Mutating a minibinder against a Burkholderiales N-acetyltransferase

The target, an N-acetyltransferase from Burkholderiales (possibly one domain of it): MNEHKAQDRIVHEASPTHGVFFIEREGTRVAELTYQRGPKFATIDHTWVDDAMRGTGAGRRLVDAAVAWARTEQVKLRPVCSFARAVLQRVPEYSDVL

The starting binder, 90 residues long: NLMKEMRKEKLFKKLEKIFKKTLKELEKEESKLSPKDFKKNKDLLNFGFDIQYVIVEESKGEEEELKKIEKDFKKDMKLFMKEVKENYLN

In silico complex, binder last:
């Protein structure tokens, strides 16, 4: 984690029912993850990474932030579809919140 | 270790080829999807590739480990296209 230099910052904008984690580069949003929230679950309903950010780990950083948040809020993350679930399940570190 | 790093670089190139093939398959379905659904699926595909890229980067680079990652990625790309096609058939 200390080896991962964050050149861009992750911003979390949250309300009681939904939220977004996004990465800003020079004032431009270049990646984001959105969710809808209930009492026990947060459903990840949209994710994107700008083409220029592909292969940089931006998507992983967003999920890492959402996972840390989910642990703090004592909610589970629910991917919106089977593909998204399969992809996230390949990361063992996420098992406690999926 | 130079050998493990070379294995990872070889796999990255394979994954990118698989990703580009899947993207072309998605683009062939564009006329069957709403603009919103097409964008959502393209965004999802890009996101999935980025996660897999990090999985390879964080791996130890052992040959069997990388073969499993490649196999799983191919499986995920097939699942992606299956769900895209099921979306507009339902």
């Amino acid at each position: 984690m200390n080896e991962h230099k964050a050149q861009d910052r992750i911003v979390h904008e949250a309300s009681p029912t939904h939220g977004v984690f996004f990465i800003e580069r020079e004032g431009t949003r270049v990646a984001e993850l959105t969710y809808q929230r209930g009492p026990k679950f947060a459903t990840i309903d949209h994710t994107w990474v700008d083409d220029a950010m592909r292969g940089t780990g931006a998507g992983r950083r967003l999920v890492d932030a959402a996972v840390a948040w989910a642990r703090t809020e004592q909610v589970k993350l629910r991917p919106v579809c089977s593909f998204a679930r399969a992809v996230l399940q390949r990361v063992p570190e996420y098992s406690d919140v999926l | 270790n130079l050998m493990k790093e070379m294995r990872k670089e070889k796999l990255f190139k394979k994954l990118e080829k698989i990703f580009k093939k899947t993207l072309k398959e998605l683009e062939k379905e564009e006329s069957k999807l709403s603009p919103k659904d097409f964008k959502k699926n393209k965004d999802l595909l890009n996101f999935g590739f980025d996660i897999q890229y990090v999985i390879v980067e964080e791996s130890k680079g052992e040959e069997e480990e990388l073969k499993k990652i490649e196999k799983d990625f191919k499986k995920d790309m097939k699942l992606f296209m299956k769900e895209v096609k099921e979306n507009y058939l339902n």

The site on the target combined a strand from His46 to Val49, a glycine-rich turn from Gly55 to Gly59 flanked by Arg54 and Arg60, and a helical face bearing Ser82, Phe83, Val87 and Arg90. The binder met it mainly with its second and third helices. All structures and outcomes here were predicted by a model, and none was measured. Each trial mutated the parent sequence, meaning the best binder so far, and was compared with it.

Trial 1 put histidine in place of Phe80 and aspartate in place of Glu83, both in the third helix. Predicted affinity fell. Histidine still lay against the target's Phe83, but the shorter aspartate lost the hydrogen bonds that glutamate had made to the target's Ser82 and the backbone of Ser82 and Phe83. Lost reach is a plausible cause, although the histidine may have contributed.

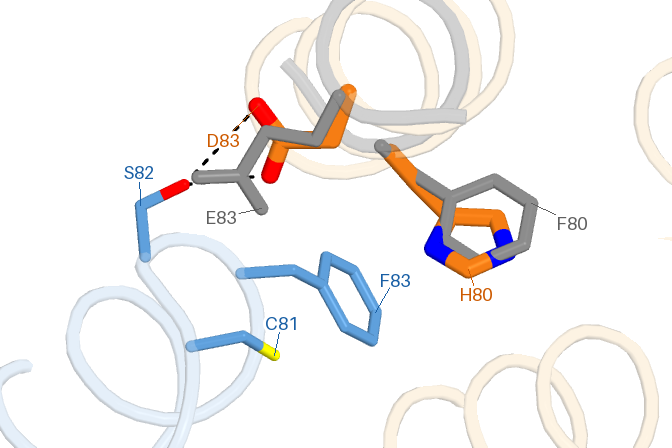
Histidine at 80 and aspartate at 83 near the target's Ser82 and Phe83, with old side chains gray, new ones orange and target residues blue. Dashes in these pictures mark polar contacts in a single prediction; the text counts only contacts that most of the models share.

With serine in place of Asp50, in the second helix, the modelled interface deteriorated in trial 2. Aspartate had hydrogen-bonded to the target's backbone all along the turn from Gly55 to Gly59, whereas serine reached only Gly59. Such turns often cradle an anion with their backbone NH groups, a role that a small neutral hydroxyl would fill poorly.

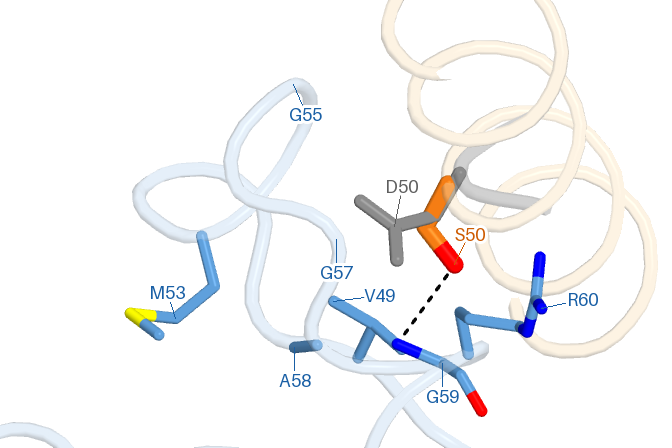
Serine at 50 beside the target's Gly55, Gly57, Ala58 and Gly59.

Trial 3 tried phenylalanine in place of Asp50, and predicted affinity fell sharply. The model could no longer place the binder reliably. A bulky ring cannot replace the carboxylate's hydrogen bonds and probably did not fit the turn.

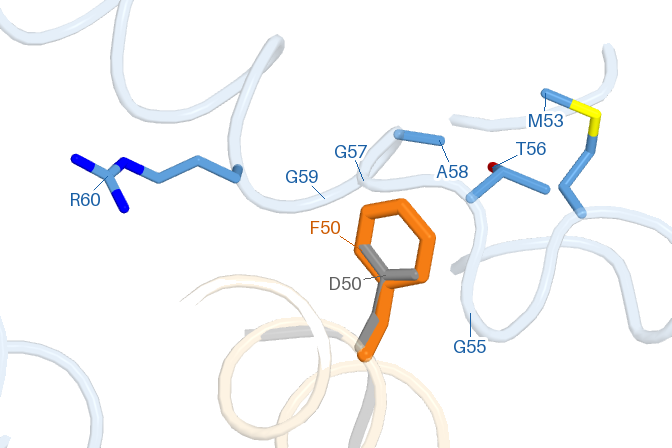
Phenylalanine at 50, overlaid on the parent's pose, with the target's Gly55 to Arg60.

Asparagine in place of Asp43 and aspartate in place of Phe47 made up trial 4. The modelled interface deteriorated severely, leaving no dependable arrangement. In the parent, Asp43 had hydrogen-bonded to the target's His46 and touched Trp48, while Phe47 nestled against the target's Thr47, Gly59 and Val63. Burying a charge in that largely nonpolar spot seems the likelier problem, but the mutations were not separated.

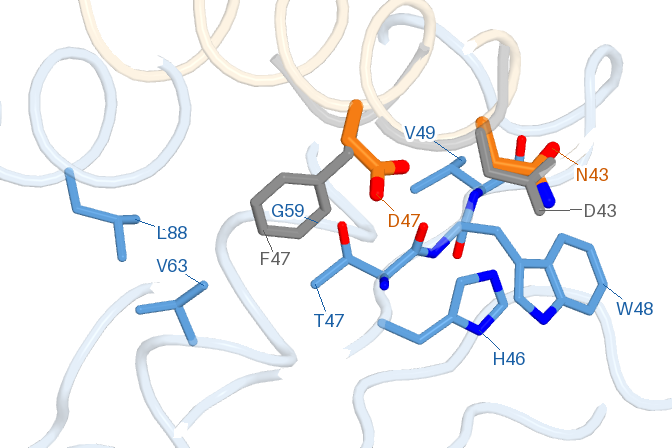
Asparagine at 43 and aspartate at 47, overlaid on the parent's pose, near the target's His46, Thr47, Trp48 and Val63.

In trial 5, glutamate in place of Asp50 and arginine in place of Ile51 brought a large fall in predicted affinity. The binder's position became uncertain. Glutamate kept the charge but may have been too long for the turn. Arginine put a positive charge where isoleucine had rested against the target's Gly59, Val87 and the likewise positive Arg60.

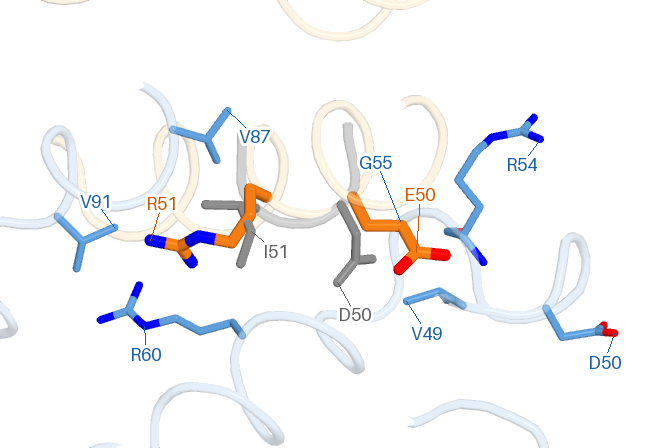
Glutamate at 50 and arginine at 51, overlaid on the parent's pose, with the target's Gly55, Arg60 and Val87.

Trial 6 introduced glutamate in place of Asp72 and phenylalanine in place of Asp76, in the third helix. Predicted affinity fell steeply. Both aspartates had formed salt bridges with the target's Arg90, and neither replacement did. The new ring touched the target's Ala86, Val87 and Arg90, but this apparently could not make up for the lost charge pairing. The binder's Asp43 also lost its hydrogen bond to the target's His46.

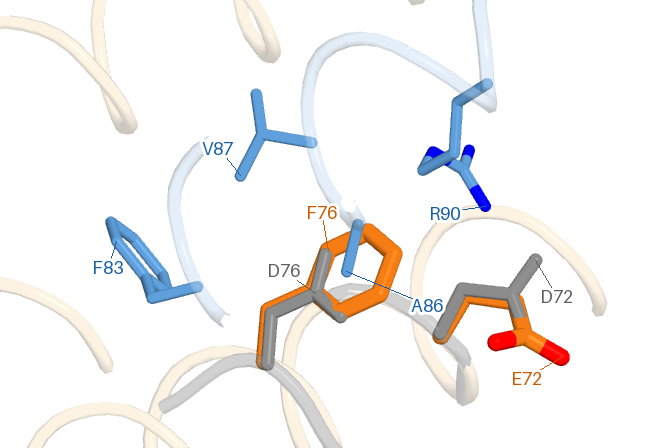
Glutamate at 72 and phenylalanine at 76 facing the target's Phe83, Ala86, Val87 and Arg90.

Lysine in place of both Leu79 and Glu83 made the modelled interface deteriorate greatly in trial 7. No trustworthy complex emerged. Leucine had covered the target's Ser82 and Phe83, and glutamate had hydrogen-bonded there. These residues begin a helix, where exposed NH groups tend to suit a negative charge, so the lysines were probably a poor match.

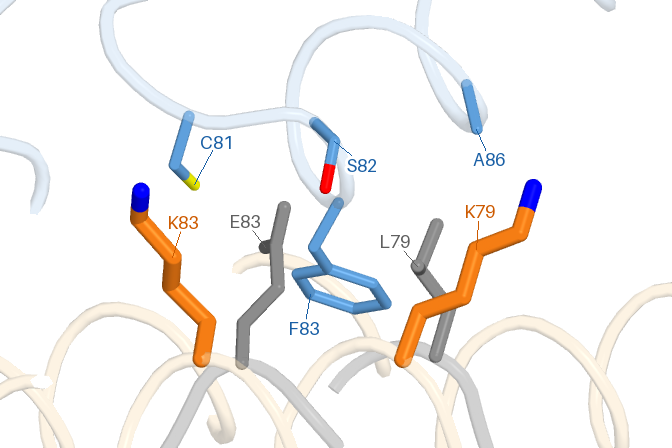
Lysines at 79 and 83 near the target's Ser82, Phe83 and Ala86.

Trial 8 combined aspartate in place of Asn46 with serine in place of Asp76, and predicted affinity fell a long way. Asparagine had hydrogen-bonded to the target's Asp51, while aspartate, which would be expected to repel that residue, only grazed Arg54. Serine stayed against the target's Phe83 but gave up the salt bridge to Arg90. Either loss could have mattered.

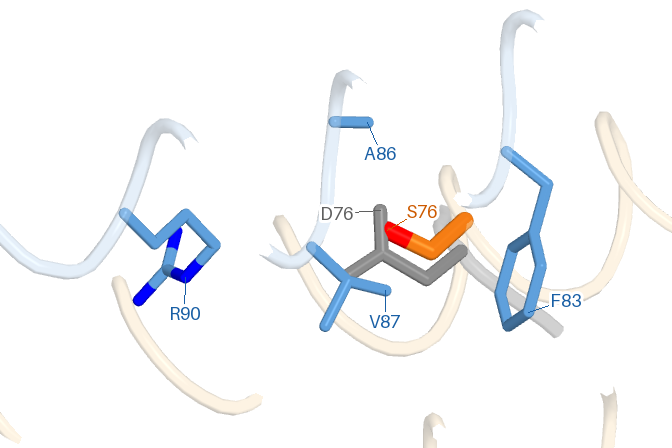
Serine at 76 with the target's Phe83, Val87 and Arg90.

For trial 9, the binder received methionine in place of Leu44 and arginine in place of Glu83. The modelled interface deteriorated markedly. Methionine left leucine's partner, the target's Phe83, for Thr47 and Cys81, and arginine merely brushed the target's Ser82. As in trials 1 and 7, the glutamate's hydrogen bonds were gone, but other contacts shifted too, including that of the binder's Leu79, which slipped off the target's Phe83.

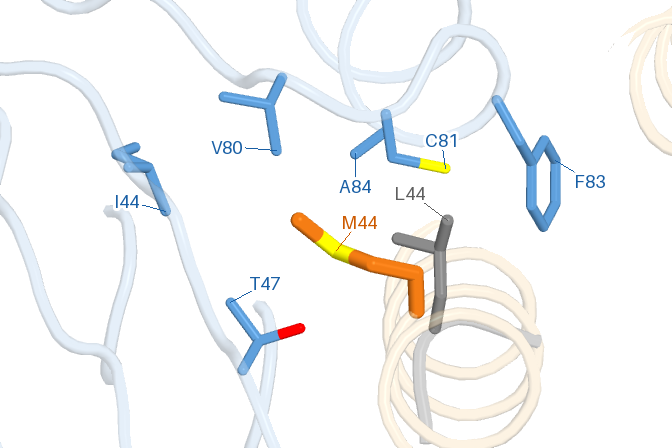
Methionine at 44 among the target's Thr47, Cys81 and Phe83.

Trial 10 placed histidine in place of Lys42 and methionine in place of Ile55, both in the second helix. Predicted affinity rose, and the variant became the parent sequence. Lysine had had no lasting partner, and histidine made light contact with the target's Asp51. Methionine kept isoleucine's contact with the target's Arg90 but not Val91, while the binder's Phe49 gained one with the target's Gly55. These modest shifts do not clearly explain the gain or assign it to either mutation.

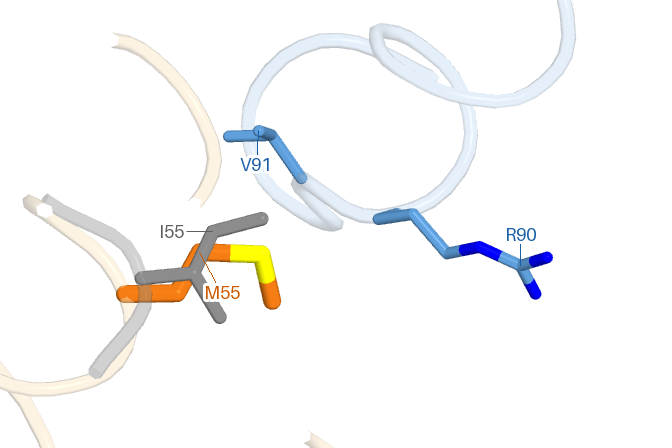
Methionine at 55 beside the target's Arg90 and Val91.

Leucine in place of Asn46 lowered predicted affinity in trial 11. Asparagine had hydrogen-bonded to the target's Asp51 and leaned on Arg54, whereas leucine simply lay against Asp51. The binder's Phe49 also lost touch with the target's Gly55. Together with trial 8, this suggests a need for a hydrogen-bond donor, which neither leucine nor aspartate supplies.

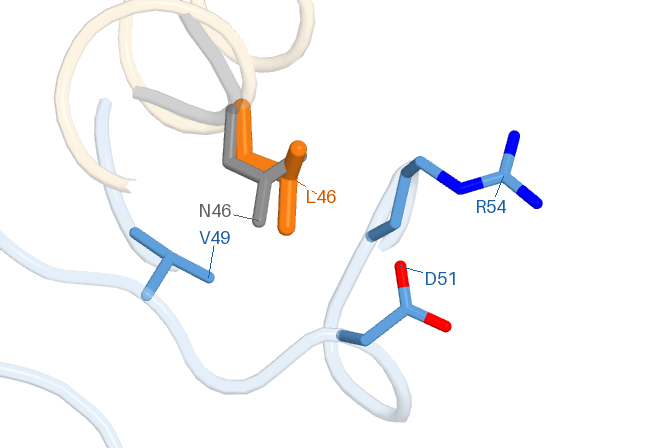
Leucine at 46 near the target's Val49, Asp51 and Arg54.

With aspartate in place of Lys20 in the first helix and asparagine in place of Gln52 in the second, the modelled interface improved in trial 12. Both mutations were carried forward. Position 20 had no consistent contact before or after, and position 52 went from none to a faint one with the target's Val87. The contacts leave this improvement unexplained.

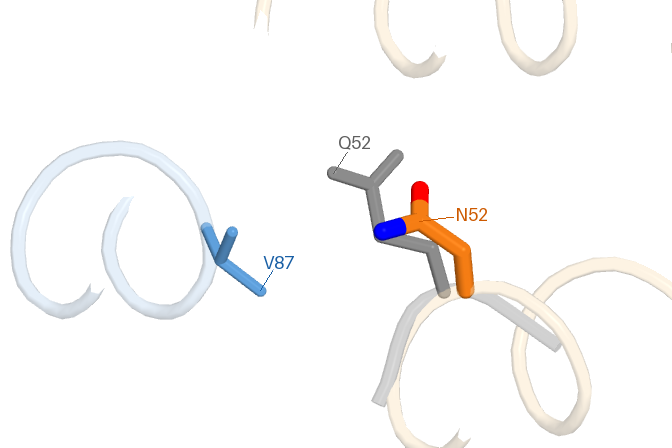
Asparagine at 52 near the target's Val87.

Trial 13 used glutamine in place of Glu16 and methionine in place of Phe19, in the first helix. Predicted affinity was essentially unchanged, so the parent was kept. Glutamine lost glutamate's salt bridge to the target's Arg54, while methionine rested on that arginine as phenylalanine had. This peripheral salt bridge may have been worth little, as is common for those exposed to water.

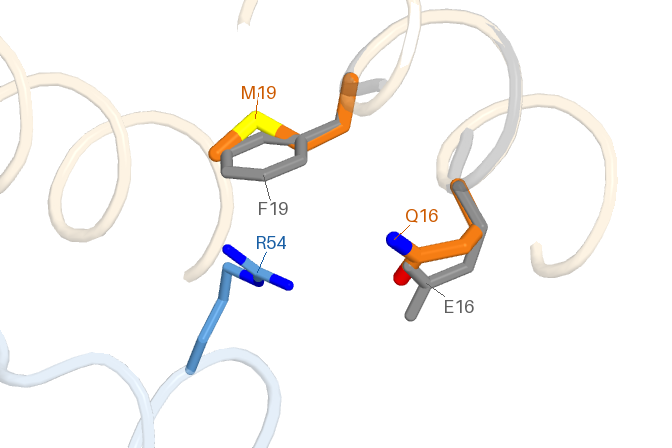
Glutamine at 16 and methionine at 19 beside the target's Arg54.

In trial 14, glycine in place of Asp43 raised predicted affinity, giving a new parent sequence. By then the aspartate lay against the target's Trp48 and close to the target's Asp50, a like charge. Glycine removed that charge and kept the backbone hydrogen bond to the target's Val49. The binder's Lys39 gained a backbone hydrogen bond and close contact with the target's Trp48, although the binder's Phe47 lost touch with it. Less repulsion and more room beside the strand probably outweighed glycine's usual cost in a helix.

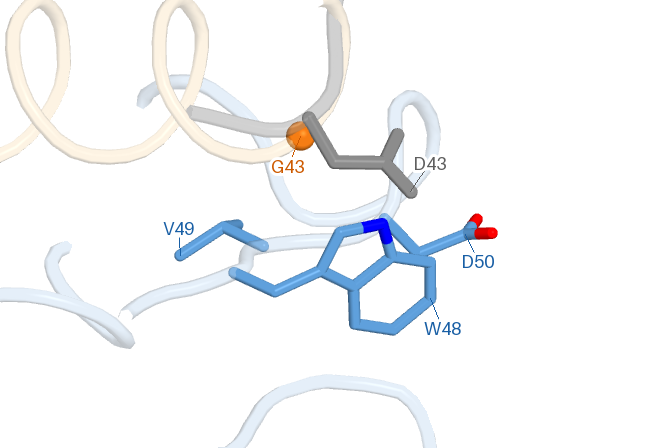
Glycine at 43 against the target's Trp48, Val49 and Asp50.

Tyrosine in place of Phe19 left the modelled interface about level in trial 15, and it was not retained. The ring still lay on the target's Arg54, and the hydroxyl added a hydrogen bond to the target's Asp51. An exposed hydrogen bond often just replaces one with water, which may be why it brought no clear benefit.

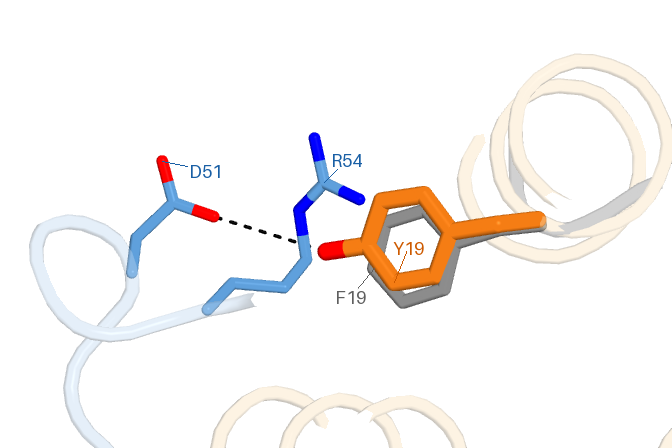
Tyrosine at 19 with the target's Asp51 and Arg54.

Trial 16 paired glutamate in place of Leu45 with methionine in place of Glu58, both in the second helix. Predicted affinity fell heavily, and the model found no convincing placement. Leucine had only skimmed the target's Phe83. Glu58 had formed a salt bridge with the target's Arg60, though it also sat near the target's negative Glu93. Losing that bridge may have hurt, as may charging a position that perhaps supported the binder's own fold.

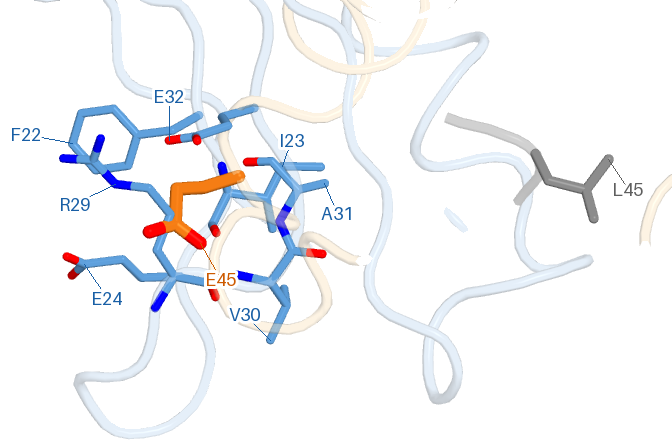
Glutamate at 45, overlaid on the parent's pose, near the target's Phe22 to Glu24 and Arg29 to Glu32.

Histidine in place of Asp50 and tryptophan in place of Ile51 caused the modelled interface to deteriorate drastically in trial 17. The complex could not be modelled with confidence. Histidine removed the carboxylate from the turn, and tryptophan probably crowded the space that isoleucine had filled against the target's Arg60, Val87 and Leu88.

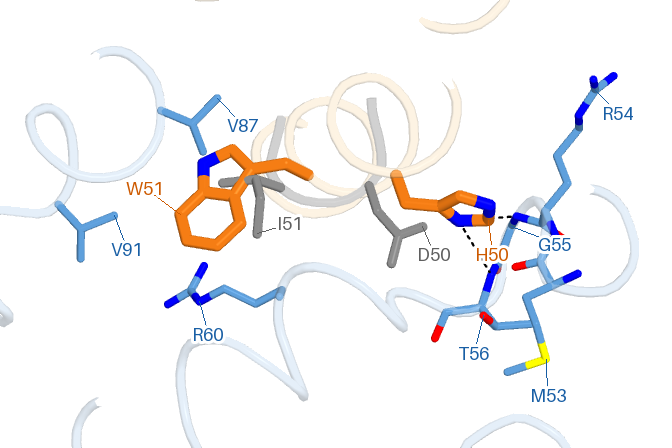
Histidine at 50 and tryptophan at 51, overlaid on the parent's pose, with the target's Gly55, Thr56, Arg60 and Val87.

Trial 18 brought glutamine in place of Phe49 and arginine in place of Tyr53, in the second helix. Predicted affinity fell far below the parent's. Both rings had lain over the target's Gly55, with Phe49 also against Arg54. The binder now shifted, glutamine just reached the target's Gln36, and arginine found no stable partner. The binder's Asp50 also lost its hydrogen bond to the target's Thr56, suggesting that the rings had helped seat it in the turn.

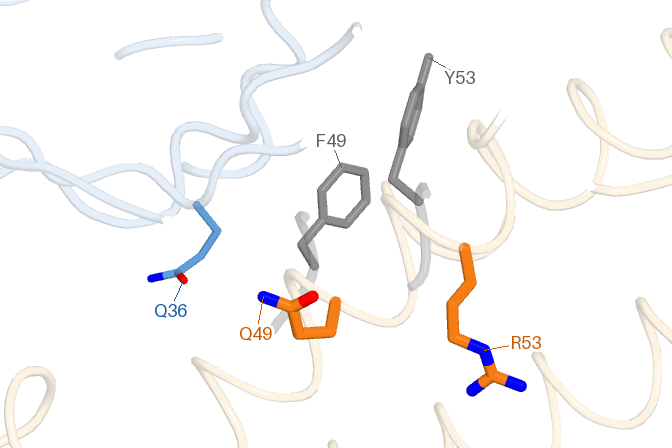
Glutamine at 49 and arginine at 53 with the target's Gln36, the parent overlaid on the variant's pose.

The best design overall came from trial 14: NLMKEMRKEKLFKKLEKIFDKTLKELEKEESKLSPKDFKKNHGLLNFGFDINYVMVEESKGEEEELKKIEKDFKKDMKLFMKEVKENYLN

It carried aspartate at 20, histidine at 42, glycine at 43, asparagine at 52 and methionine at 55. Its predicted affinity was far above that of the starting binder, and its interface was modelled with confidence. In this complex the binder's His42 hydrogen-bonded to the target's Asp51, and the binder's Asn46 to the backbone of the target's Val49.

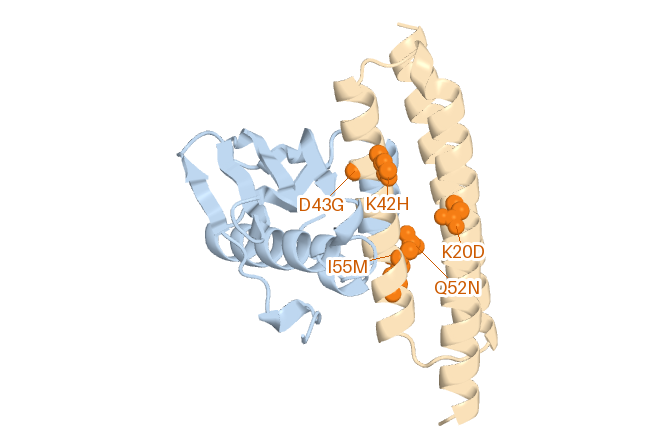
The whole final complex, with the target pale blue, the binder pale orange and the side chains that differ from the start as orange spheres.

The predictions favored, above all, aspartate at binder position 50 to engage the target's glycine-rich turn, since every variant that replaced it fared worse. They also favored a hydrogen-bond donor such as asparagine at 46, and glycine rather than aspartate at 43, beside the target's strand. Position 19 tolerated several side chains against the target's Arg54.

Paired mutations gave less certain support for the rest: phenylalanine at 47 and isoleucine at 51 on the target's nonpolar patch, aromatic rings at 49 and 53 over its Gly55, and leucines at 44 and 79 against its Phe83. Acidic side chains appeared to suit 58 for the target's Arg60, 72 and 76 for its Arg90, and 83 for its Ser82, where glutamate had the reach. The models argued against bulk in the turn, charges in the nonpolar patch, positive side chains near the target's Ser82, and acids beside the target's Asp50 and Asp51.